Editing an antibody Fv against a ribbon-helix-helix protein

The target is a ribbon-helix-helix domain-containing protein from Alphaproteobacteria. The site is a mostly helical surface, bordered by loops and a short stretch of strand.

Target sequence: MSQTESSTGTSANPKARATMIKGALQKRSMRIAGHRTSLALEIEFWEALEKVARARGLSLPQMIASIDEGRAKDGPDASLASAVRVYVLKHRQ

The binder is an antibody Fv with a heavy chain (HC) and a light chain (LC), numbered sequentially along each chain.

Starting sequences: VH: DVHLQESGPGLVKPSQSLSLTCYVTGYSITRFSFWTWIRQFPGNKLEWMGYIDYDGDTEYNPSLKNRISITRDTSKNQFFLKLNSVTAEDTASYYCAAHQILYFKEKSYWGQGTTLTVSS VL: QIVLTQSPAIMSASPGEKVTLTCSASSTVSIAAFYWYQQKPGSSPKLWIYSTSNLASGVPARFSGSGSGTSYSLTISSLEAEDGASYFCHQTYSTPRTFGGGTKLEIK

The two are predicted to dock like this:
Amino acid sequence: MSQTESSTGTSANPKARATMIKGALQKRSMRIAGHRTSLALEIEFWEALEKVARARGLSLPQMIASIDEGRAKDGPDASLASAVRVYVLKHRQ
Amino acid sequence: DVHLQESGPGLVKPSQSLSLTCYVTGYSITRFSFWTWIRQFPGNKLEWMGYIDYDGDTEYNPSLKNRISITRDTSKNQFFLKLNSVTAEDTASYYCAAHQILYFKEKSYWGQGTTLTVSS
Amino acid sequence: QIVLTQSPAIMSASPGEKVTLTCSASSTVSIAAFYWYQQKPGSSPKLWIYSTSNLASGVPARFSGSGSGTSYSLTISSLEAEDGASYFCHQTYSTPRTFGGGTKLEIK
């Protein structure tokens, strides 16, 4: 009963890899819709995306999965990284 | 468009388990959405019960955590609710639902609901 | 958990009147995670307003939403007979996701 908190089911393996890219870009790997996806964004965009996700009550992978699904249906015909940056720009507060 | 429809027994005796199925058409349950169970009590109060997401991960209302299980069968495009140890207080209309956060808008799809009565 | 309180539980109004429904949260909810649902008798709830102020598809322009923090409202600028329904606020900011108790809007 006591192990019900927050981290259930969504936690990656503790050895989940994080990749840093020198310069302005930071590369992160995550599982999106059953597939491992690698995404490189400027740290400022990662920070803004995290705020947008928190404001919506979503985990970061859930927010990105939502953006990826939505861009295919009614979003820009662009790379996932580009779609995420535009999404953040349009939905920042 | 996403279509959802609930199916279940209608009547369950106290202390037994209720089991409900949500049939989903028009969209794969492995694609983004939160595949959700919500119930509405007599007197119209709505309660979020929990979801299974596109990756098969679950989140439950803490008030139900020891009694609830949400599972899925991706080959049949169905997801399921099991609620153990039911009492009369579990009598409600049960809905399955999906919420989509699209790029420019949000959409929500609900089944028609199925009434479940817990009675001795 | 975040308790959403809707007041009044029942409201009566005539066609053409401006109607405002309110929802109070026990703690802060992000505007991005705040919703309104409409439910007519015999039907399932329908998404009416998302992210506090955005109208769902097919919702008439006479509806609007506003608010922030712990205080939110849904306004109908000029009531129509078809607007008679129960309206529920909903938040997804914090687990468990919760609904308000609803306001039943009756048309005179």

All structures and binding outcomes here are predictions, with no affinity measurements behind them. Binder residues carry HC or LC, and unprefixed residues belong to the target.

In the starting model, HC F32 lies across Q62, A65, S66 and E69, while HC Y27 hydrogen-bonds to E69 and HC R31 forms a salt bridge with it. CDR-H3 reaches R56, L58, Y87 and K90, and the LC meets A55 and R56. Each candidate is compared with the parent sequence, the best design so far.

The first candidate combines HC Y54→L and HC Y103→D, and predicted binding is reduced. In CDR-H2, HC Y54 rested on A33, Q62 and A65, while in CDR-H3, HC Y103 lay against I67, G70, A83 and Y87. The Fv now docks differently, with the leucine grazing K27 and S38 and the aspartate bonding to S29, R31 and R36. These polar contacts apparently do not repay the loss of the original arrangement.

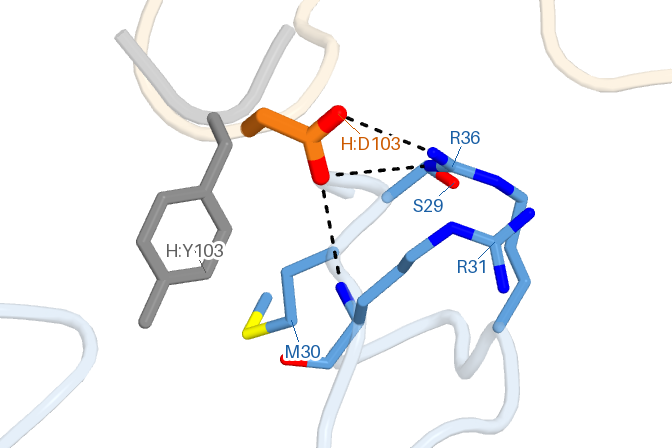
HC Y103→D near S29, R31 and R36, with the old binder overlaid on the new placement, the old side chain gray, the new one orange and target residues blue. Throughout, dashed lines are the polar contacts of just the one model drawn; only those that persist from model to model count as bonds in the text.

HC F32→K with LC A32→M brings a large predicted loss. The CDR-H1 phenylalanine covered the helix from Q62 to E69, and the CDR-L1 alanine fitted against A55 and R56. No reliable complex emerges, so the new contacts are unknown. Lysine may replace a flat ring poorly, or methionine may crowd its neighbors.

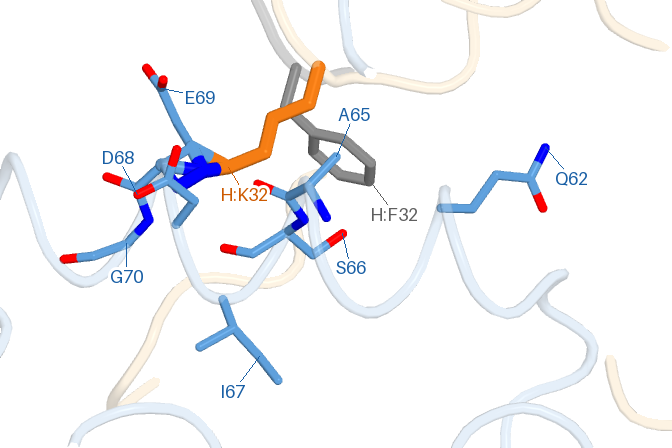
HC F32→K beside Q62, A65, S66 and E69.

HC L102→I and HC E106→D, both in CDR-H3, are predicted to improve binding. The contact at HC 102 moves from G70 to E69, and the shorter acid keeps the salt bridge to R56. A branched side chain and a less flexible acid may settle the loop, though their effects cannot be separated. This becomes the parent sequence.

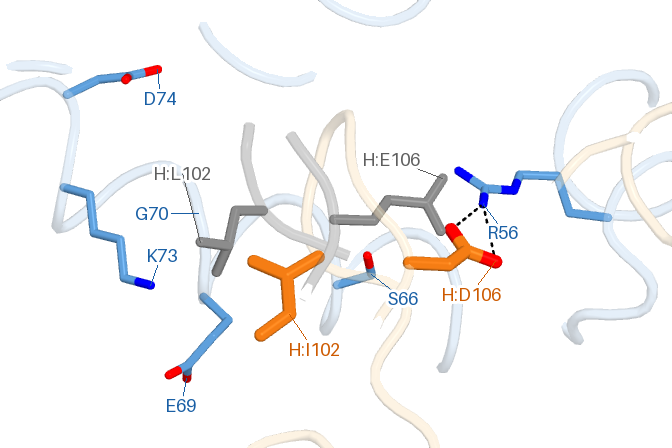
HC L102→I and HC E106→D with R56, E69 and G70.

A candidate with HC R31→N, HC D55→L and HC I102→Y scores below the parent sequence. The uncharged asparagine gives up the E69 salt bridge. Leucine still touches target R31 but loses the aspartate's hydrogen bonds to the A33 and G34 backbone, and Q62 loses its contacts with HC Y51 and HC Y54. The new tyrosine reaches K73 as well as E69, evidently too little compensation.

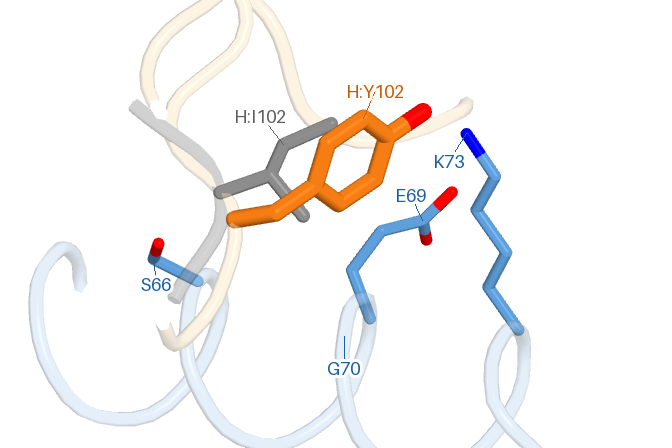
HC I102→Y beside E69 and K73.

HC F34→S with HC D57→W is predicted to impair binding severely. HC F34 sat against L58 and Q62, whereas HC D57 had no consistent contact. The variant cannot be placed with confidence. Serine would leave the greasy L58 less covered, but the bulky tryptophan could also interfere.

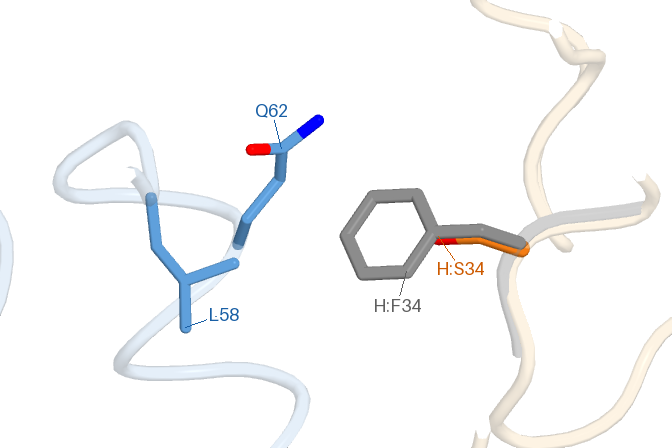
HC F34→S near L58 and Q62, with the variant overlaid on the earlier design's placement.

Pairing HC F32→V with LC Y93→I gives a predicted loss. Valine retains A65 and E69 but no longer reaches Q62 or S66, and HC Y54 also leaves Q62. In CDR-L3, isoleucine keeps A55 but lets go of R54. Both replacements are hydrophobic, which suggests that the reach of the rings matters too.

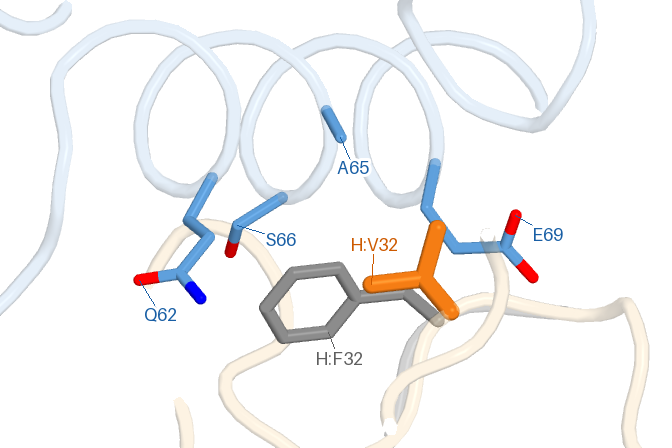
HC F32→V with Q62, A65, S66 and E69.

With HC F32→E and HC F104→E, the candidate scores far below the parent sequence. The edits remove one ring from the Q62 to E69 stretch and another from K90 and H91, and no dependable binding geometry results. An acid at HC 32 would sit near the acidic E69, so repulsion plausibly adds to the lost packing.

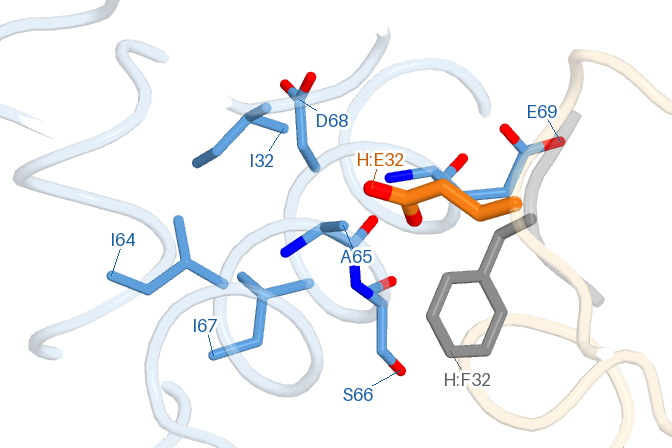
HC F32→E near A65, S66 and E69, with the variant overlaid on the earlier design's placement.

HC D55→N together with LC A32→E yields a predicted gain. Asparagine keeps the hydrogen bonds to the A33 and G34 backbone and adds bonding to target R31. Its amide can both donate and accept, which suits an exposed backbone. The glutamate keeps alanine's contacts with A55 and R56 and brings negative charge near that arginine. HC Y54 trades its A33 contact for a hydrogen bond to the P61 backbone, and HC Y103 leaves I67. Either edit may be responsible, and both enter the parent sequence.

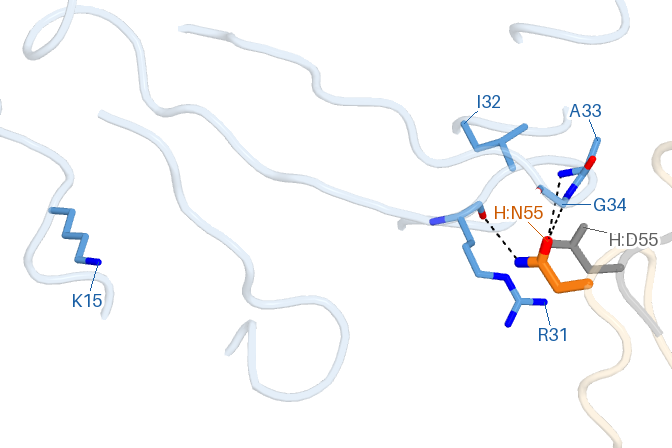
HC D55→N alongside target R31, A33 and G34.

After HC Y51→G and HC Y103→F, predicted binding is greatly reduced. Glycine removes the CDR-H2 hydrogen bond to Q62, while phenylalanine keeps Y87 and adds I67. HC K107 also comes close to K73, a like charge. Losing HC Y51, whose ring may support its loop as well, seems the likelier cause, although it is not tested alone.

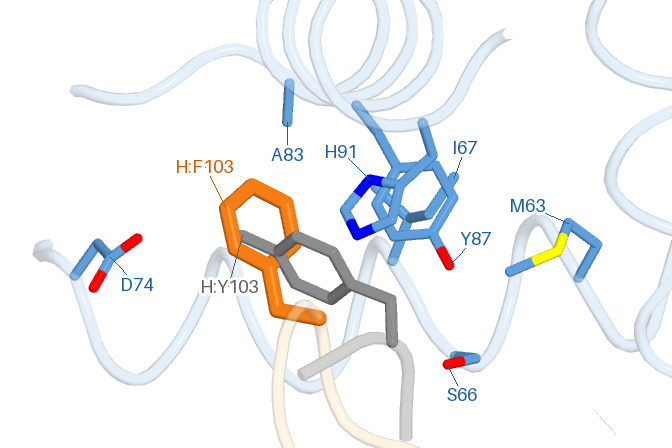
HC Y103→F near I67 and Y87.

HC Y103→G plus HC F104→W leaves predicted binding essentially unchanged. Glycine replaces the ring's contact with Y87 by a hydrogen bond from its own backbone. Tryptophan lies against Y87, K90 and H91, where this parent's phenylalanine had no stable contact. The changes may offset each other, and the parent sequence stays.

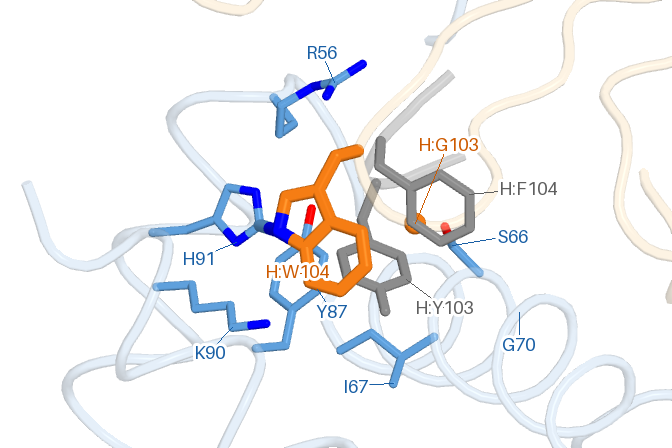
HC Y103→G and HC F104→W with Y87, K90 and H91.

HC F32→Y and HC D53→E are predicted to impair binding. The longer acid gains a hydrogen bond to Q62, which aspartate only brushed, and HC Y103 regains I67. However, the rings at HC 32 and HC 54 both lose Q62, HC Y54 loses its bond to P61, and the HC N55 backbone loses its bond to target R31. The added bond seems to come at the expense of its neighbors.

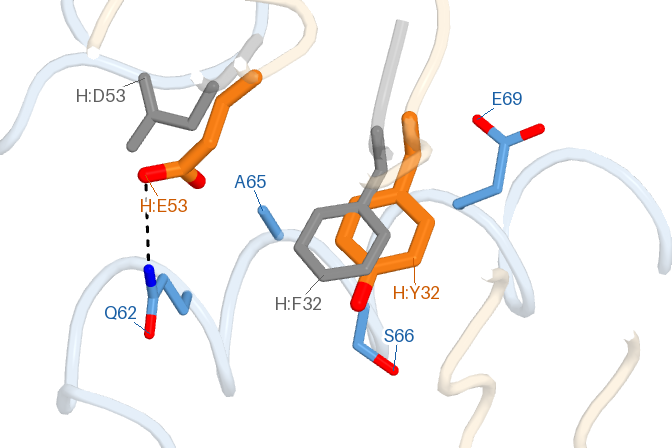
HC F32→Y and HC D53→E around Q62, A65, S66 and E69.

Combining HC Y103→G, LC I31→T and LC T95→K, the next candidate scores above the parent sequence. Glycine again bonds to Y87 through its backbone. Neither LC position touches the target consistently, before or after, but LC E32 now meets H91 and hydrogen-bonds to it. The HC Y54 bond to P61 and the LC A33 contact with R56 are lost. Since the glycine gave no gain alongside HC F104→W, its partners may matter. All three edits are carried forward.

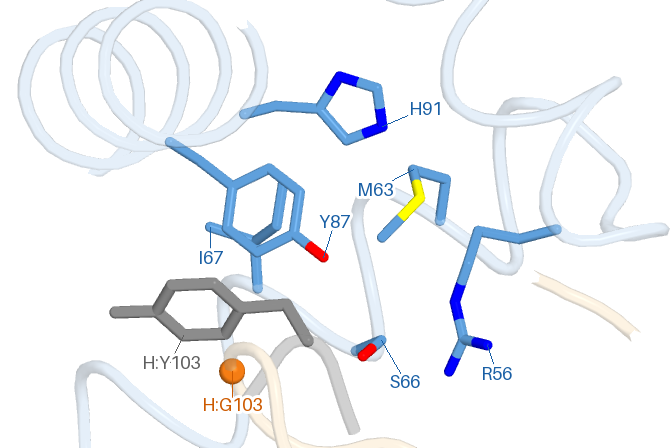
HC Y103→G near Y87 and H91.

For HC R31→G with LC E32→D, predicted binding is reduced. Glycine cannot keep the arginine's packing or salt bridge at E69. Aspartate holds A55 and R56 but loses H91, probably because it is shorter. HC Y54 recovers its bond to P61, apparently without making up the difference.

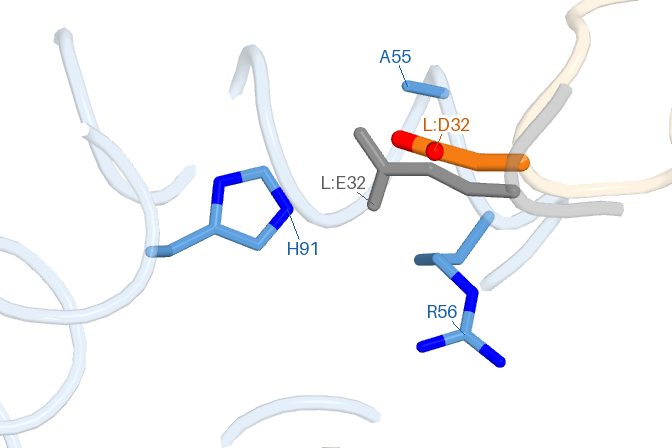
LC E32→D with A55, R56 and H91.

HC Y54→E and HC I101→V score about level with the parent sequence, which is kept. Glutamate touches A33 instead of Q62 and A65, and the HC N55 backbone loses its bond to target R31. Valine gives up R56 and L58 but preserves the backbone hydrogen bond to S66. The contacts do not explain why these losses cost so little.

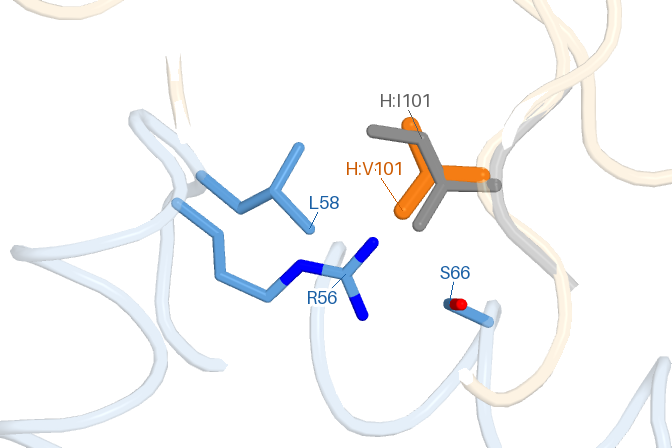
HC I101→V near R56, L58 and S66.

A predicted loss follows HC R31→Y and HC F32→Y. At HC 31, tyrosine makes no lasting contact, so the E69 salt bridge disappears. At HC 32, it again misses Q62. LC E32 also leaves H91 and HC K107 approaches the positive K73, although LC A33 regains R56. Even phenylalanine's closest relative may fit this helix less well.

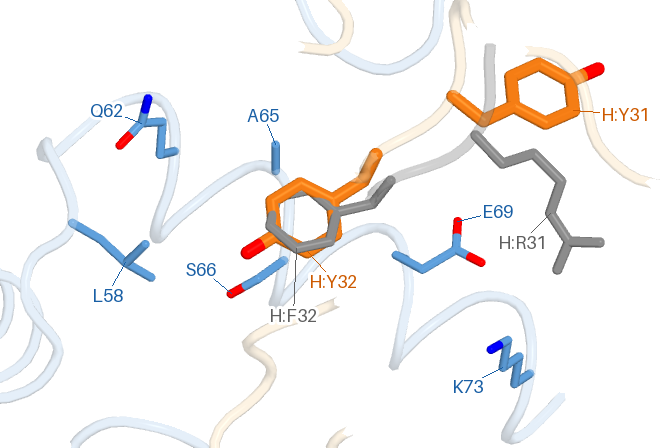
HC R31→Y and HC F32→Y facing Q62, A65, S66 and E69.

With HC I101→T, HC D106→N and LC Y35→P, predicted binding is about the same. Threonine keeps the backbone bond to S66 while losing R56 and L58. Asparagine drops the R56 salt bridge, and proline removes a glancing contact with that arginine, which LC A33 now touches. The salt bridge appears dispensable in this combination. The parent sequence is retained.

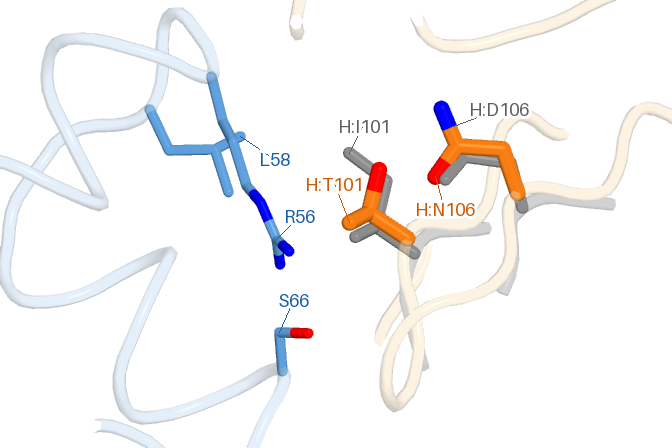
HC I101→T and HC D106→N near R56, L58 and S66.

HC N55→G with HC D106→Y produces no clear predicted change, so neither is adopted. Glycine loses the bonds to target R31 and only skims G34, while HC Y54 picks up A33. Tyrosine hardly meets R56, but LC E32 switches from resting against it to forming a salt bridge, and LC A33 touches it too. One acid may be standing in for another.

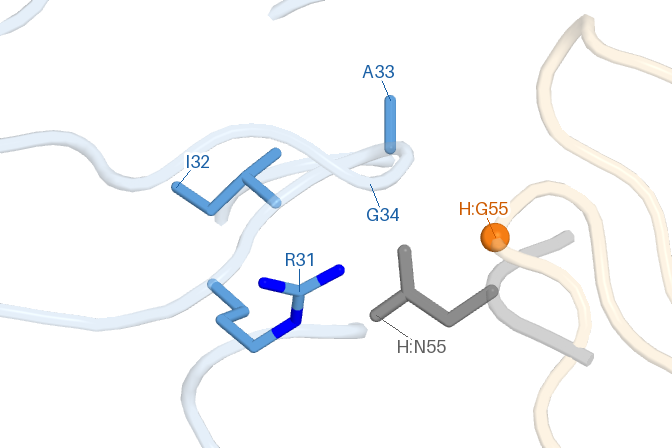
HC N55→G beside target R31, A33 and G34.

The best design overall carries HC D55→N, HC L102→I, HC Y103→G, HC E106→D, LC I31→T, LC A32→E and LC T95→K. It scores far above the starting Fv, and its interface is modelled with confidence.

Final sequences: VH: DVHLQESGPGLVKPSQSLSLTCYVTGYSITRFSFWTWIRQFPGNKLEWMGYIDYNGDTEYNPSLKNRISITRDTSKNQFFLKLNSVTAEDTASYYCAAHQIIGFKDKSYWGQGTTLTVSS VL: QIVLTQSPAIMSASPGEKVTLTCSASSTVSTEAFYWYQQKPGSSPKLWIYSTSNLASGVPARFSGSGSGTSYSLTISSLEAEDGASYFCHQTYSKPRTFGGGTKLEIK

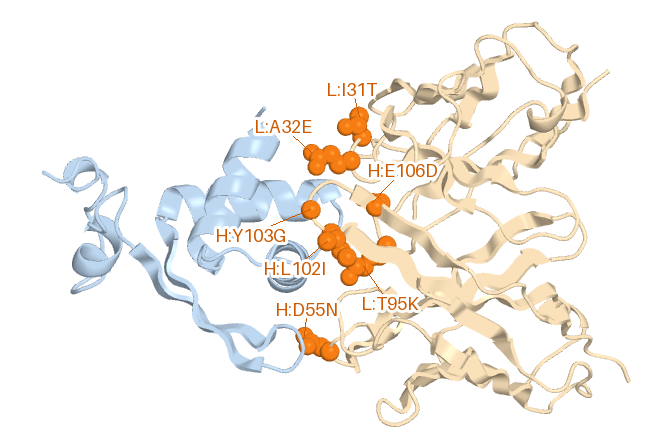
The final complex, with the target pale blue, the binder pale orange and side chains that differ from the start as orange spheres.

The predictions favor a binder anchored on the target's L58 to E69 stretch. That means phenylalanine at HC 32 across the helix, phenylalanine at HC 34 against L58, tyrosine at HC 51 bonding to Q62, and arginine at HC 31 pairing with E69 alongside HC Y27. Every candidate that replaces HC R31, HC F32, HC F34 or HC Y51 scores lower, though always with another edit present.

Around that core, the favored design has a glutamate at LC 32 long enough to span R56 and H91, an asparagine at HC 55 for the strand's backbone, and isoleucine at HC 102 against E69. Glycine at HC 103 bonds to Y87, with an aromatic ring at HC 104 over Y87, K90 and H91. HC 54, 55, 101 and 106 each tolerate some substitution, and the contact with S66 persists through the HC 101 backbone.

The predictions argue against shrinking or charging the rings at HC 32, 34 and 51, adding even a hydroxyl at HC 32, removing the positive partner of E69, or gaining one contact by disturbing those around it.